The target is a blue light sensor protein from Burkholderiales, or possibly one domain of it: MPLHQIFYVSRSLALPGQVSDILLVARVRNAQAGITGALLCTGGFFAQVLEGPREALQRTMACIDADARHADVTRLLQAGLDARRFADWSMAFTERPGADDLVEHLVGLQPVEPSRALRLVQLMFSGVAAAPAQPSSKGARNS

The starting binder is an antibody Fv: VH: EVKLQQSGAELVMPGASVKMSCKASGYTFIDYEMHWVKQRPGQGLEWIGAIKPRAGAASYNQKFKGKATLTVDESSSTAYMQLSSLTSEDSAVYYCARRNLNSEYWGQGTTLTVSS VL: DIVMTQSQKFMSTSVGDRVSVTCKASQNVLRAVAWYQQKPGQSPKALIYSARRRYSGVPDRFTGSGSGTDFTLTISNVQSEDLAKYFCQQYRALPYTFGGGTKLEIK

This is the structural model for those sequences.
């Protein structure tokens, strides 16, 4: 089964508490669409990796692009994928407060080569896939 | 080279509508938001709204809801703004601007004059 | 709406001087502030994003600082071509809003 991945960053417009709402909806949608991934929040930015069938990712990205709780969605990687990194997670989540400067710096290096984008995924989401499931509500862990 | 080419000056009567354009080149049009800004002499800059071309989704300053309508034509890499029910207060220079996290490019502006 | 206030409408300076343009947000905007330069008859030119980062091609004599509610654009070693109006903008929350501008005059 061919897998695809998308990695993007965006500037957060989310109010306090809205991230939990985003996670609840995303976890249900991803599980139904066969999508796995991780979301990182720095306070000022989102970074997200999504994994799954190409058509499912395209539909999900349309929803993400339209979401008013962020702006300046910047795709850093869109490529084929041999194996899921986040197979146990419809949406793993981590916070890295104070990492705004890192995200701004990485975006300032545009264009980003695919090999660098892959290293950025590994660096930014280090340890998230290895962590036990962390439900914001029951059933967040991917089946 | 990124370039935003706006349509020419418009002279229109009160009560009419006008649709101005912003043709983009030098980048992948659907990957970047397009913003619209109004500038009246002496009143500074006002953000009208922005459109996300891939989704066709627009966000508006509440002040301009019902006045401005933002659209895109992906095939021609062109963003449009329509202004309706024009009054003299709509006389201004209107800019389009493409913005992302670390770059920003502006069109040259379209001057709109509303007079009888 | 978040109000961006530039309390000084006009400033005078001399070539070679250092000048600071200030901008105050009505609420916390983190570092989501941009600065623009506009010369007569021209489009605004973006100078600074994220309160302190220069856009490509902007001379290093332009520096931005601040976070939260208080922001400053500093122009060191002012040049005659810096005669312009300078605007701040917040982009933390919709609608995005601009300051009223500060016109820099050079003696």
């Amino acid at each position: 089964m061919p897998l695809h991945q998308i990695f993007y960053v965006s500037r957060s417009l989310a109010l306090p508490g809205q991230v939990s709402d985003i996670l609840l909806v995303a976890r249900v949608r991803n599980a139904q669409a066969g999508i796995t991934g991780a979301l990182l929040c720095t306070g000022g930015f989102f970074a997200q990796v999504l994994e799954g069938p190409r058509e499912a990712l395209q539909r999900t990205m349309a929803c993400i692009d339209a979401d008013a709780r962020h702006a300046d969605v910047t795709r850093l990687l869109q490529a084929g994928l041999d194996a899921r990194r986040f197979a146990d997670w419809s949406m793993a989540f981590t916070e890295r407060p104070g990492a705004d400067d890192l995200v701004e710096h990485l975006v300032g290096l545009q264009p980003v080569e695919p090999s660098r984008a892959l290293r950025l995924v590994q660096l930014m989401f280090s340890g998230v896939a290895a962590a036990p499931a962390q439900p914001s509500s029951k059933g967040a862990r991917n089946s | 080279e990124v370039k935003l080419q706006q349509s020419g000056a418009e002279l229109v009567m009160p009560g009419a509508s006008v649709k101005m354009s912003c043709k983009a080149s030098g980048y992948t049009f659907i990957d970047y938001e397009m913003h619209w800004v109004k500038q009246r002499p002496g009143q500074g800059l006002e953000w009208i709204g922005a459109i996300k071309p891939r989704a066709g989704a627009a966000s508006y300053n509440q002040k301009f809801k019902g006045k401005a309508t933002l659209t895109v034509d992906e095939s021609s890499s062109t963003a449009y703004m329509q202004l309706s029910s024009l009054t003299s207060e709509d006389s201004a220079v209107y800019y389009c601007a493409r913005r992302n996290l670390n770059s920003e490019y502006w069109g040259q502006g379209t001057t709109l004059t509303v007079s009888s | 709406d978040i109000v961006m206030t530039q309390s000084q409408k006009f400033m005078s300076t001399s070539v070679g001087d250092r000048v600071s343009v200030t901008c105050k947000a009505s609420q916390n905007v983190l570092r989501a502030v941009a600065w623009y330069q506009q010369k007569p008859g021209q489009s605004p030119k973006a100078l600074i994003y994220s309160a302190r980062r220069r856009y490509s091609g902007v001379p290093d004599r332009f520096t931005g600082s601040g976070s939260g509610t208080d922001f400053t654009l500093t122009i060191s070693n002012v040049q005659s071509e810096d005669l312009a109006k300078y605007f701040c903008q917040q982009y933390r929350a919709l609608p995005y809003t601009f300051g009223g501008g500060t016109k820099l005059e050079i003696k």

The site includes the target's R11 to L15 stretch, F45, the residues from D65 to R75, and a helix bearing D101, E104 and V107. Binder residues carry H: for the heavy chain or L: for the light chain, while target residues have no prefix. Numbering is sequential along each chain. All structures and changes in binding described here come from computation, not experiment. Each step mutates the parent, meaning the best design so far, and is compared with it.

Problem: What do H:A55→T in CDR-H2 and H:N100→T in CDR-H3 do together?

Solution: The design ranks worse. H:A55 rests against D65 and A66, whereas threonine only grazes A62 and D65. H:T100 gives up the asparagine's faint contact with D72. In the light chain, packing is gained on E104 and H105, but the salt bridge from L:R53 to D101 breaks. A branched side chain may fit poorly at H:55, though either mutation could be responsible.

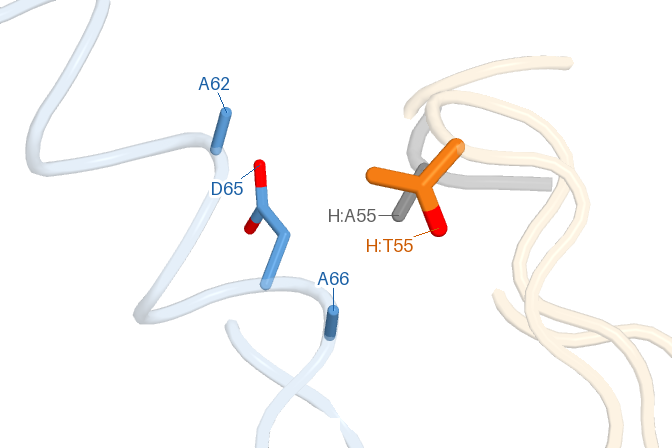
H:A55→T, with the old side chain in gray, the new one in orange and target residues A62, D65 and A66 in blue. Dashes in these pictures mark polar contacts in a single prediction; only those that persist from model to model count as bonds in the text.

Problem: How does L:Y96→P in CDR-L3 fare?

Solution: The modelled interaction gets much weaker. Tyrosine hydrogen-bonds to R11, while proline makes no lasting contact, and L:R53 loses its salt bridge with D101. Proline has neither the reach nor the hydroxyl to engage R11, and it may also distort the loop.

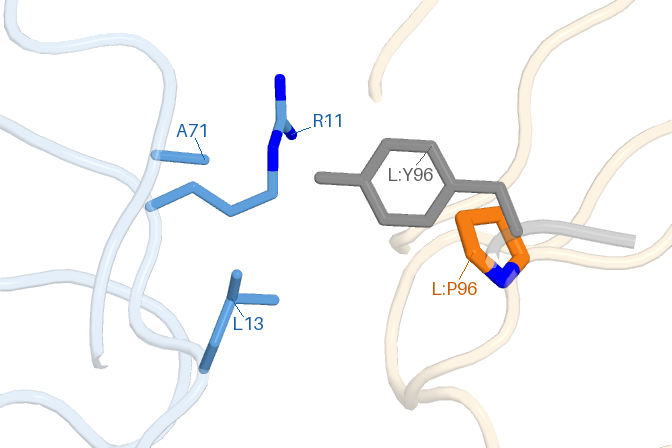
L:Y96→P beside target residues R11, L13 and A71.

Problem: What follows from L:R92→F, in the same loop?

Solution: Predicted affinity is far lower. Arginine hydrogen-bonds to the backbone of S12 and A14, and with phenylalanine the binder cannot be placed reliably on the target. Exposed backbone here probably needs a hydrogen-bond donor, which a phenyl ring lacks.

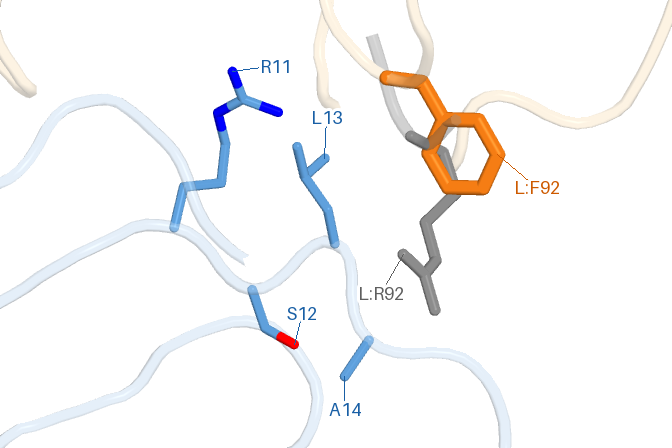
L:R92→F alongside target residues R11 to A14.

Problem: What if L:S50→V in CDR-L2 is paired with L:R92→L?

Solution: This variant ranks far worse. In the parent, L:S50 hydrogen-bonds to E104 and L:R92 to the backbone of S12 and A14. Neither hydrocarbon side chain can make such bonds, and no dependable binding mode emerges. The result fits a need for a donor at L:92, but the valine's share is unknown.

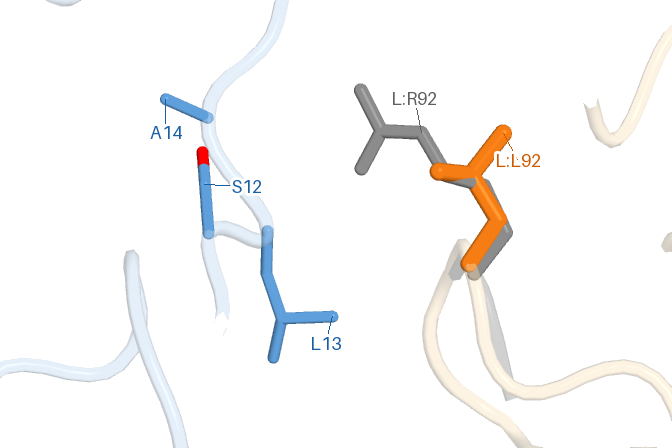
L:R92→L near target residues S12, L13 and A14, with the variant laid onto the parent's pose.

Problem: What is the effect of H:R54→G in CDR-H2?

Solution: It is predicted to be damaging. Arginine forms a salt bridge with D65 and lies against R75, despite their shared positive charge. Glycine keeps neither contact, and H:E33 stops packing against A71. The long side chain seems to be worth more than any relief from repulsion, and glycine may loosen the loop as well.

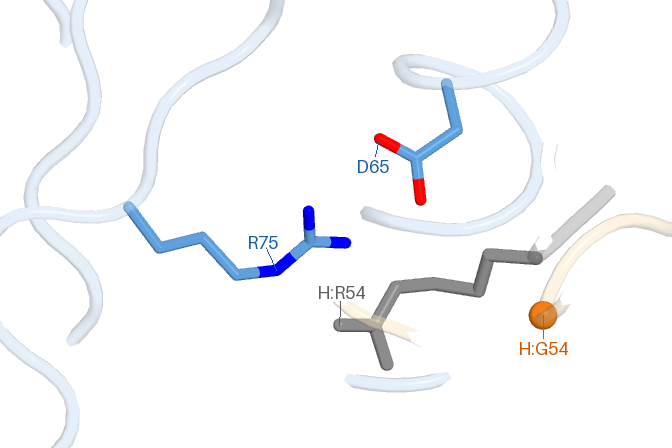
H:R54→G with target residues D65 and R75.

Problem: How does the combination of H:K52→G and H:R54→Y compare with the parent?

Solution: It is expected to be a much weaker binder. H:K52 donates hydrogen bonds to the backbone of D65, D67 and H70, and H:R54 engages D65 and R75. With both replaced, the binder's position becomes uncertain. Lysine's ammonium group suits a cluster of backbone carbonyls, so its removal is a plausible cause, although this step does not isolate it.

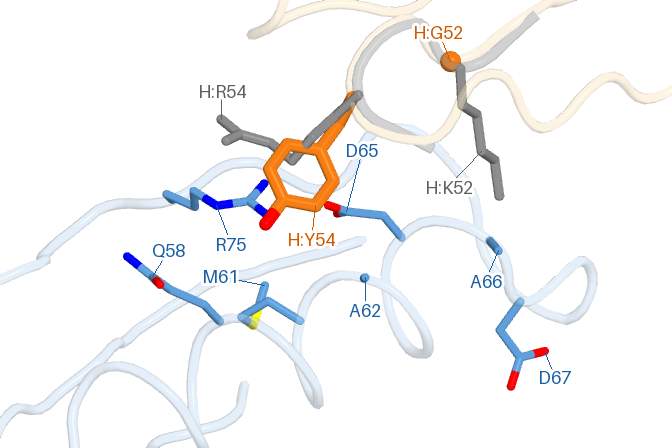
H:K52→G and H:R54→Y near target residues D65, A66, D67 and R75, with the variant laid onto the parent's pose.

Problem: What happens with L:Y91→S in CDR-L3?

Solution: The mutation is predicted to be tolerated, ranking about level with the parent, and is not carried forward. Tyrosine lies against R11 and hydrogen-bonds to it through its own backbone, while serine only brushes R11 and L13. Contacts from H:R54 to R75, L:S50 to E104 and L:R53 to D101 are also lost. CDR-H3 may compensate, since H:R99 gains a salt bridge with D72, and H:N100 and H:L101 both pick up T74.

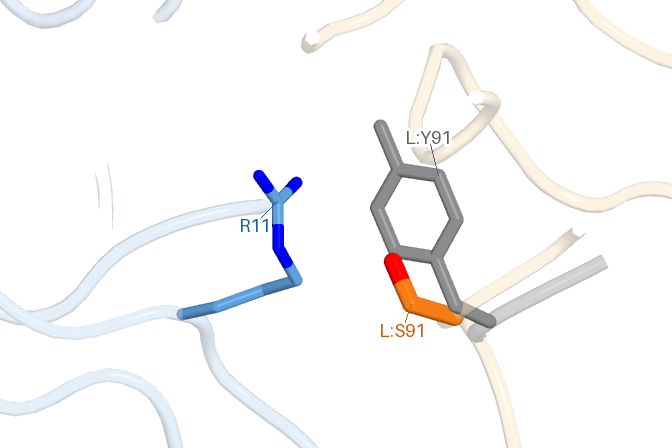
L:Y91→S next to target residue R11.

Problem: Where do H:N100→T and H:L101→T, neighbours in CDR-H3, leave the design?

Solution: They leave it with much lower predicted affinity. H:N100 has only a marginal contact with D72, but H:L101 nestles against R11, F45 and V107. The variant has no well-defined placement. Threonine is shorter and more polar than leucine and probably covers the hydrophobic F45 and V107 poorly, though H:T100 may contribute too.

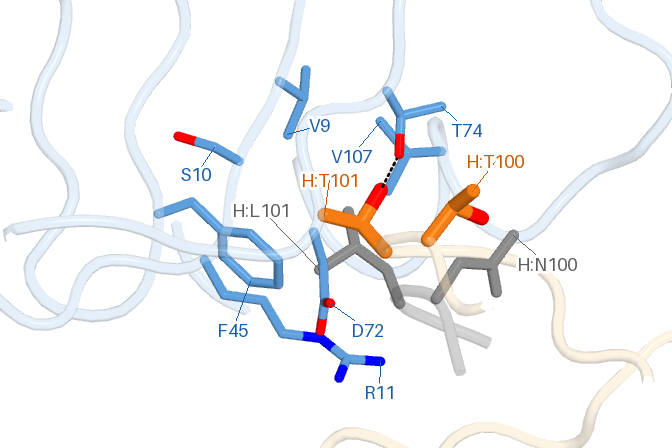
H:N100→T and H:L101→T among target residues R11, F45, D72, T74 and V107.

Problem: What comes of H:G56→R in CDR-H2 together with L:R31→E in CDR-L1?

Solution: The modelled interaction gets stronger, and this variant replaces the starting design as parent. Neither glycine nor arginine at H:56 holds a steady contact with the target. At L:31, a salt bridge with D101 gives way to two negative charges close together, which would normally be unfavorable. The contacts do not explain the gain, and neither mutation can be credited alone.

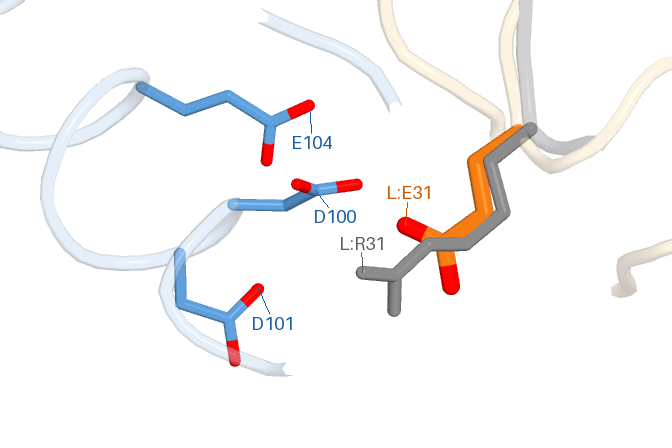
L:R31→E near target residues D100, D101 and E104.

Problem: How does the parent respond to H:N100→R?

Solution: Predicted affinity is higher, and the mutation is kept in the new parent. Where asparagine scarcely reaches D72, arginine packs against D72 and V107 and hydrogen-bonds to T74. Its length and polar tip appear to let it span these parts of the site. The gain survives some rearrangement: H:L101 trades packing on R11 and D72 for E104, and H:R54 loses its salt bridge with D65.

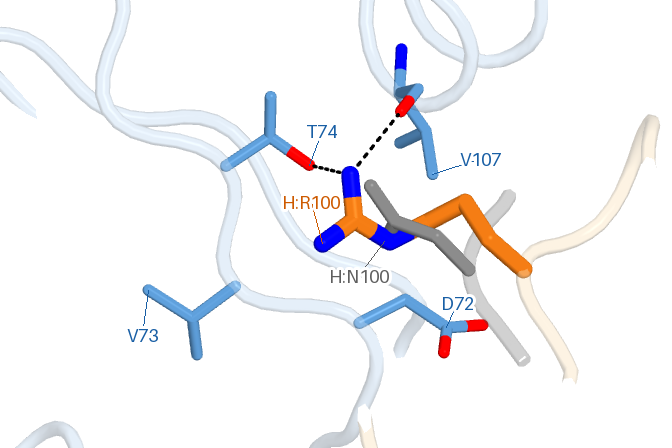
H:N100→R with target residues D72, V73, T74 and V107.

Problem: What does the charge reversal H:E33→K in CDR-H1 do?

Solution: It is predicted to be severely damaging. Glutamate sits against A71 and hydrogen-bonds to the backbone of D72, although that residue's negative charge is close. Lysine instead forms salt bridges with D100 and D101, with the binder in a different pose. Glutamate's local fit apparently helps hold the original arrangement, and the new salt bridges do not make up for losing it.

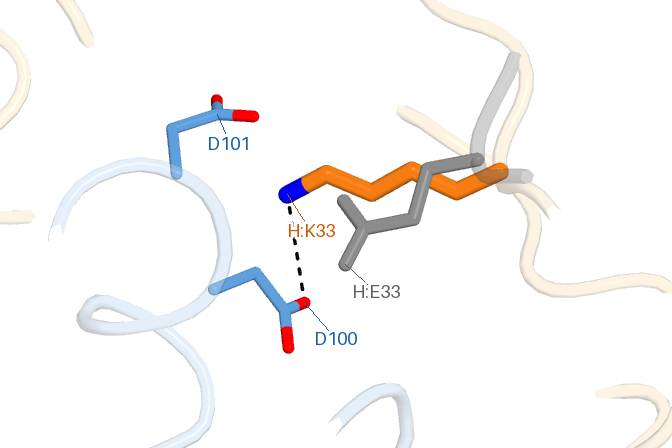
H:E33→K near target residues D100 and D101, with the parent laid onto the variant's pose.

Problem: How do H:K52→A and H:L101→F perform as a pair?

Solution: The pair ranks far worse. Alanine cannot reproduce lysine's bonds to the backbone of D65, D67 and H70, and phenylalanine may be too bulky where leucine meets F45, E104 and V107. No trustworthy pose is found, so both explanations remain tentative.

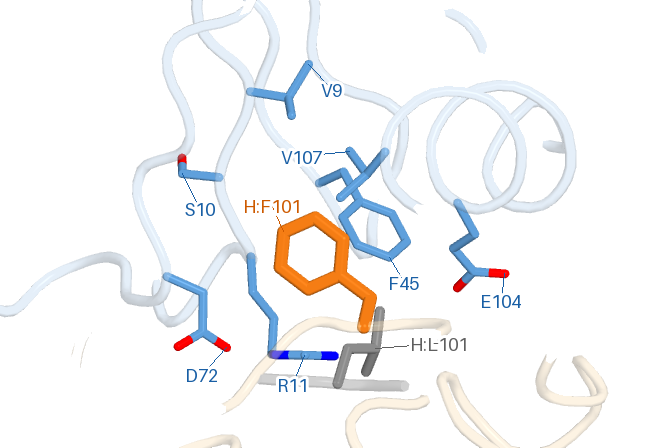
H:L101→F among target residues R11, F45, E104 and V107.

Problem: What if H:R99→H accompanies H:R100→N in CDR-H3?

Solution: The result is expected to be a far weaker binder. Histidine turns the slight contact between H:R99 and D72 into a hydrogen bond. The restored asparagine, however, only skims D72, forfeiting arginine's packing and its bond to T74. Undoing the earlier gain at H:100 probably explains part of the drop, and the histidine's own effect is unresolved.

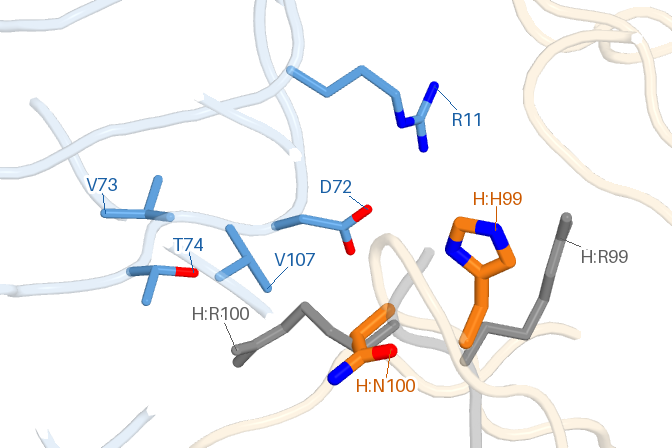
H:R99→H and H:R100→N near target residues R11, D72, T74 and V107.

Problem: What is the outcome of H:R54→L combined with L:R52→K in CDR-L2?

Solution: The modelled interaction gets weaker. Leucine settles against D65 where arginine lay against R75, and the backbone of H:A55 gains a hydrogen bond to D65. In this parent L:R52 forms a salt bridge with D101, which lysine fails to keep despite having the same charge. Arginine's reach may matter at either position.

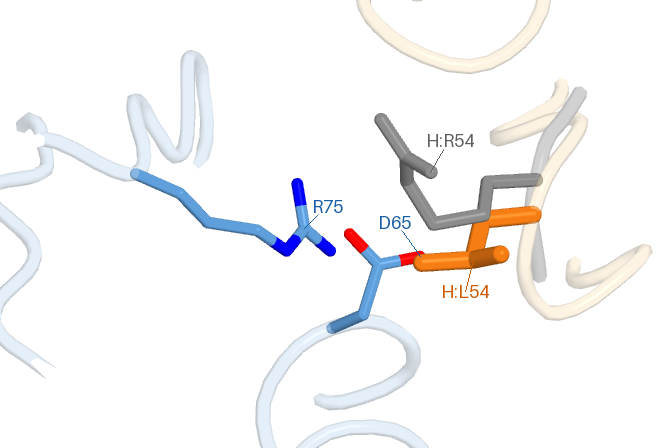
H:R54→L beside target residues D65 and R75.

Problem: How does H:A55→L affect the design?

Solution: Predicted affinity is much lower. Leucine touches D65 and A66 just as alanine does, but H:E33 loses its packing on A71 and its bond to the D72 backbone, and H:K52 loses its bond to the D67 backbone. The larger side chain probably wedges the heavy-chain loops away from the target, a reading that also fits the earlier threonine variant.

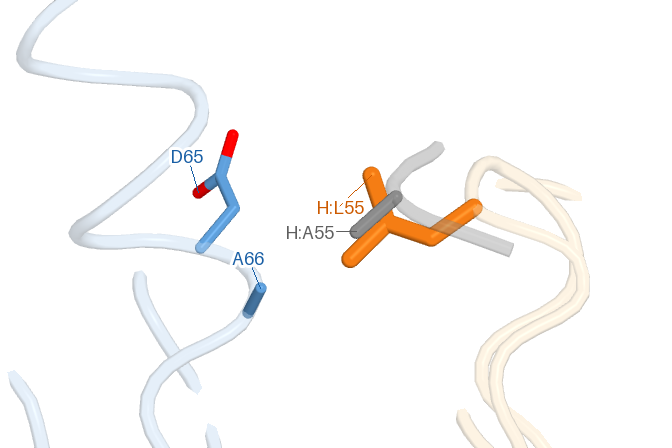
H:A55→L with target residues D65 and A66.

The best design overall carries H:G56→R, H:N100→R and L:R31→E, and ranks far better than the start, with a confidently predicted interface: VH: EVKLQQSGAELVMPGASVKMSCKASGYTFIDYEMHWVKQRPGQGLEWIGAIKPRARAASYNQKFKGKATLTVDESSSTAYMQLSSLTSEDSAVYYCARRRLNSEYWGQGTTLTVSS VL: DIVMTQSQKFMSTSVGDRVSVTCKASQNVLEAVAWYQQKPGQSPKALIYSARRRYSGVPDRFTGSGSGTDFTLTISNVQSEDLAKYFCQQYRALPYTFGGGTKLEIK

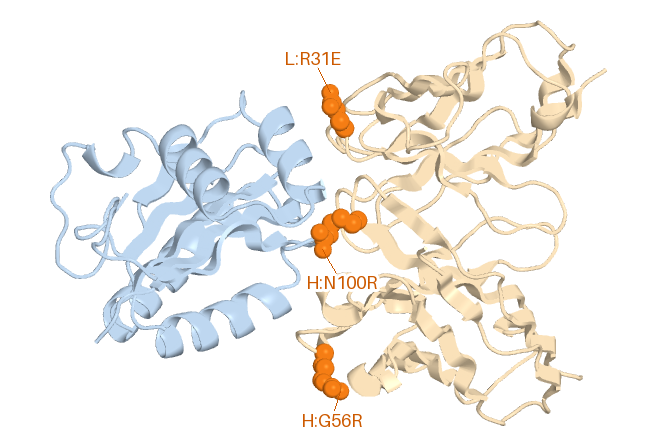
The whole final complex, with the target in pale blue, the binder in pale orange and the side chains that differ from the start as orange spheres.

Against this target, the predictions favor side chains that hydrogen-bond to exposed backbone: H:E33 at D72, L:R92 at S12 and A14, and probably H:K52 at D65, D67 and H70. In CDR-H3 they favor a long arginine at H:100, reaching D72, T74 and V107, next to a leucine at H:101 that covers F45 and V107. The evidence for H:K52 and H:L101 comes only from paired mutations.

Around these, the preferred residues are a small alanine at H:55, an arginine at H:54 and a tyrosine at L:96 to bond with R11. The acidic D101 and E104 are met by L:S50, L:R52 and L:R53, though none of these is tested alone. L:91 accepts serine as well as tyrosine, and H:R56 with L:E31 is predicted to be advantageous as a pair, for reasons that remain unclear.

The predictions argue against adding bulk at H:55, exchanging hydrogen-bonding side chains for hydrophobic ones or proline, and choosing a residue by neighbouring charge alone. The best design keeps like charges close together at H:E33, H:R54 and L:E31, and reversing the first of these is predicted to cost much more than it gains.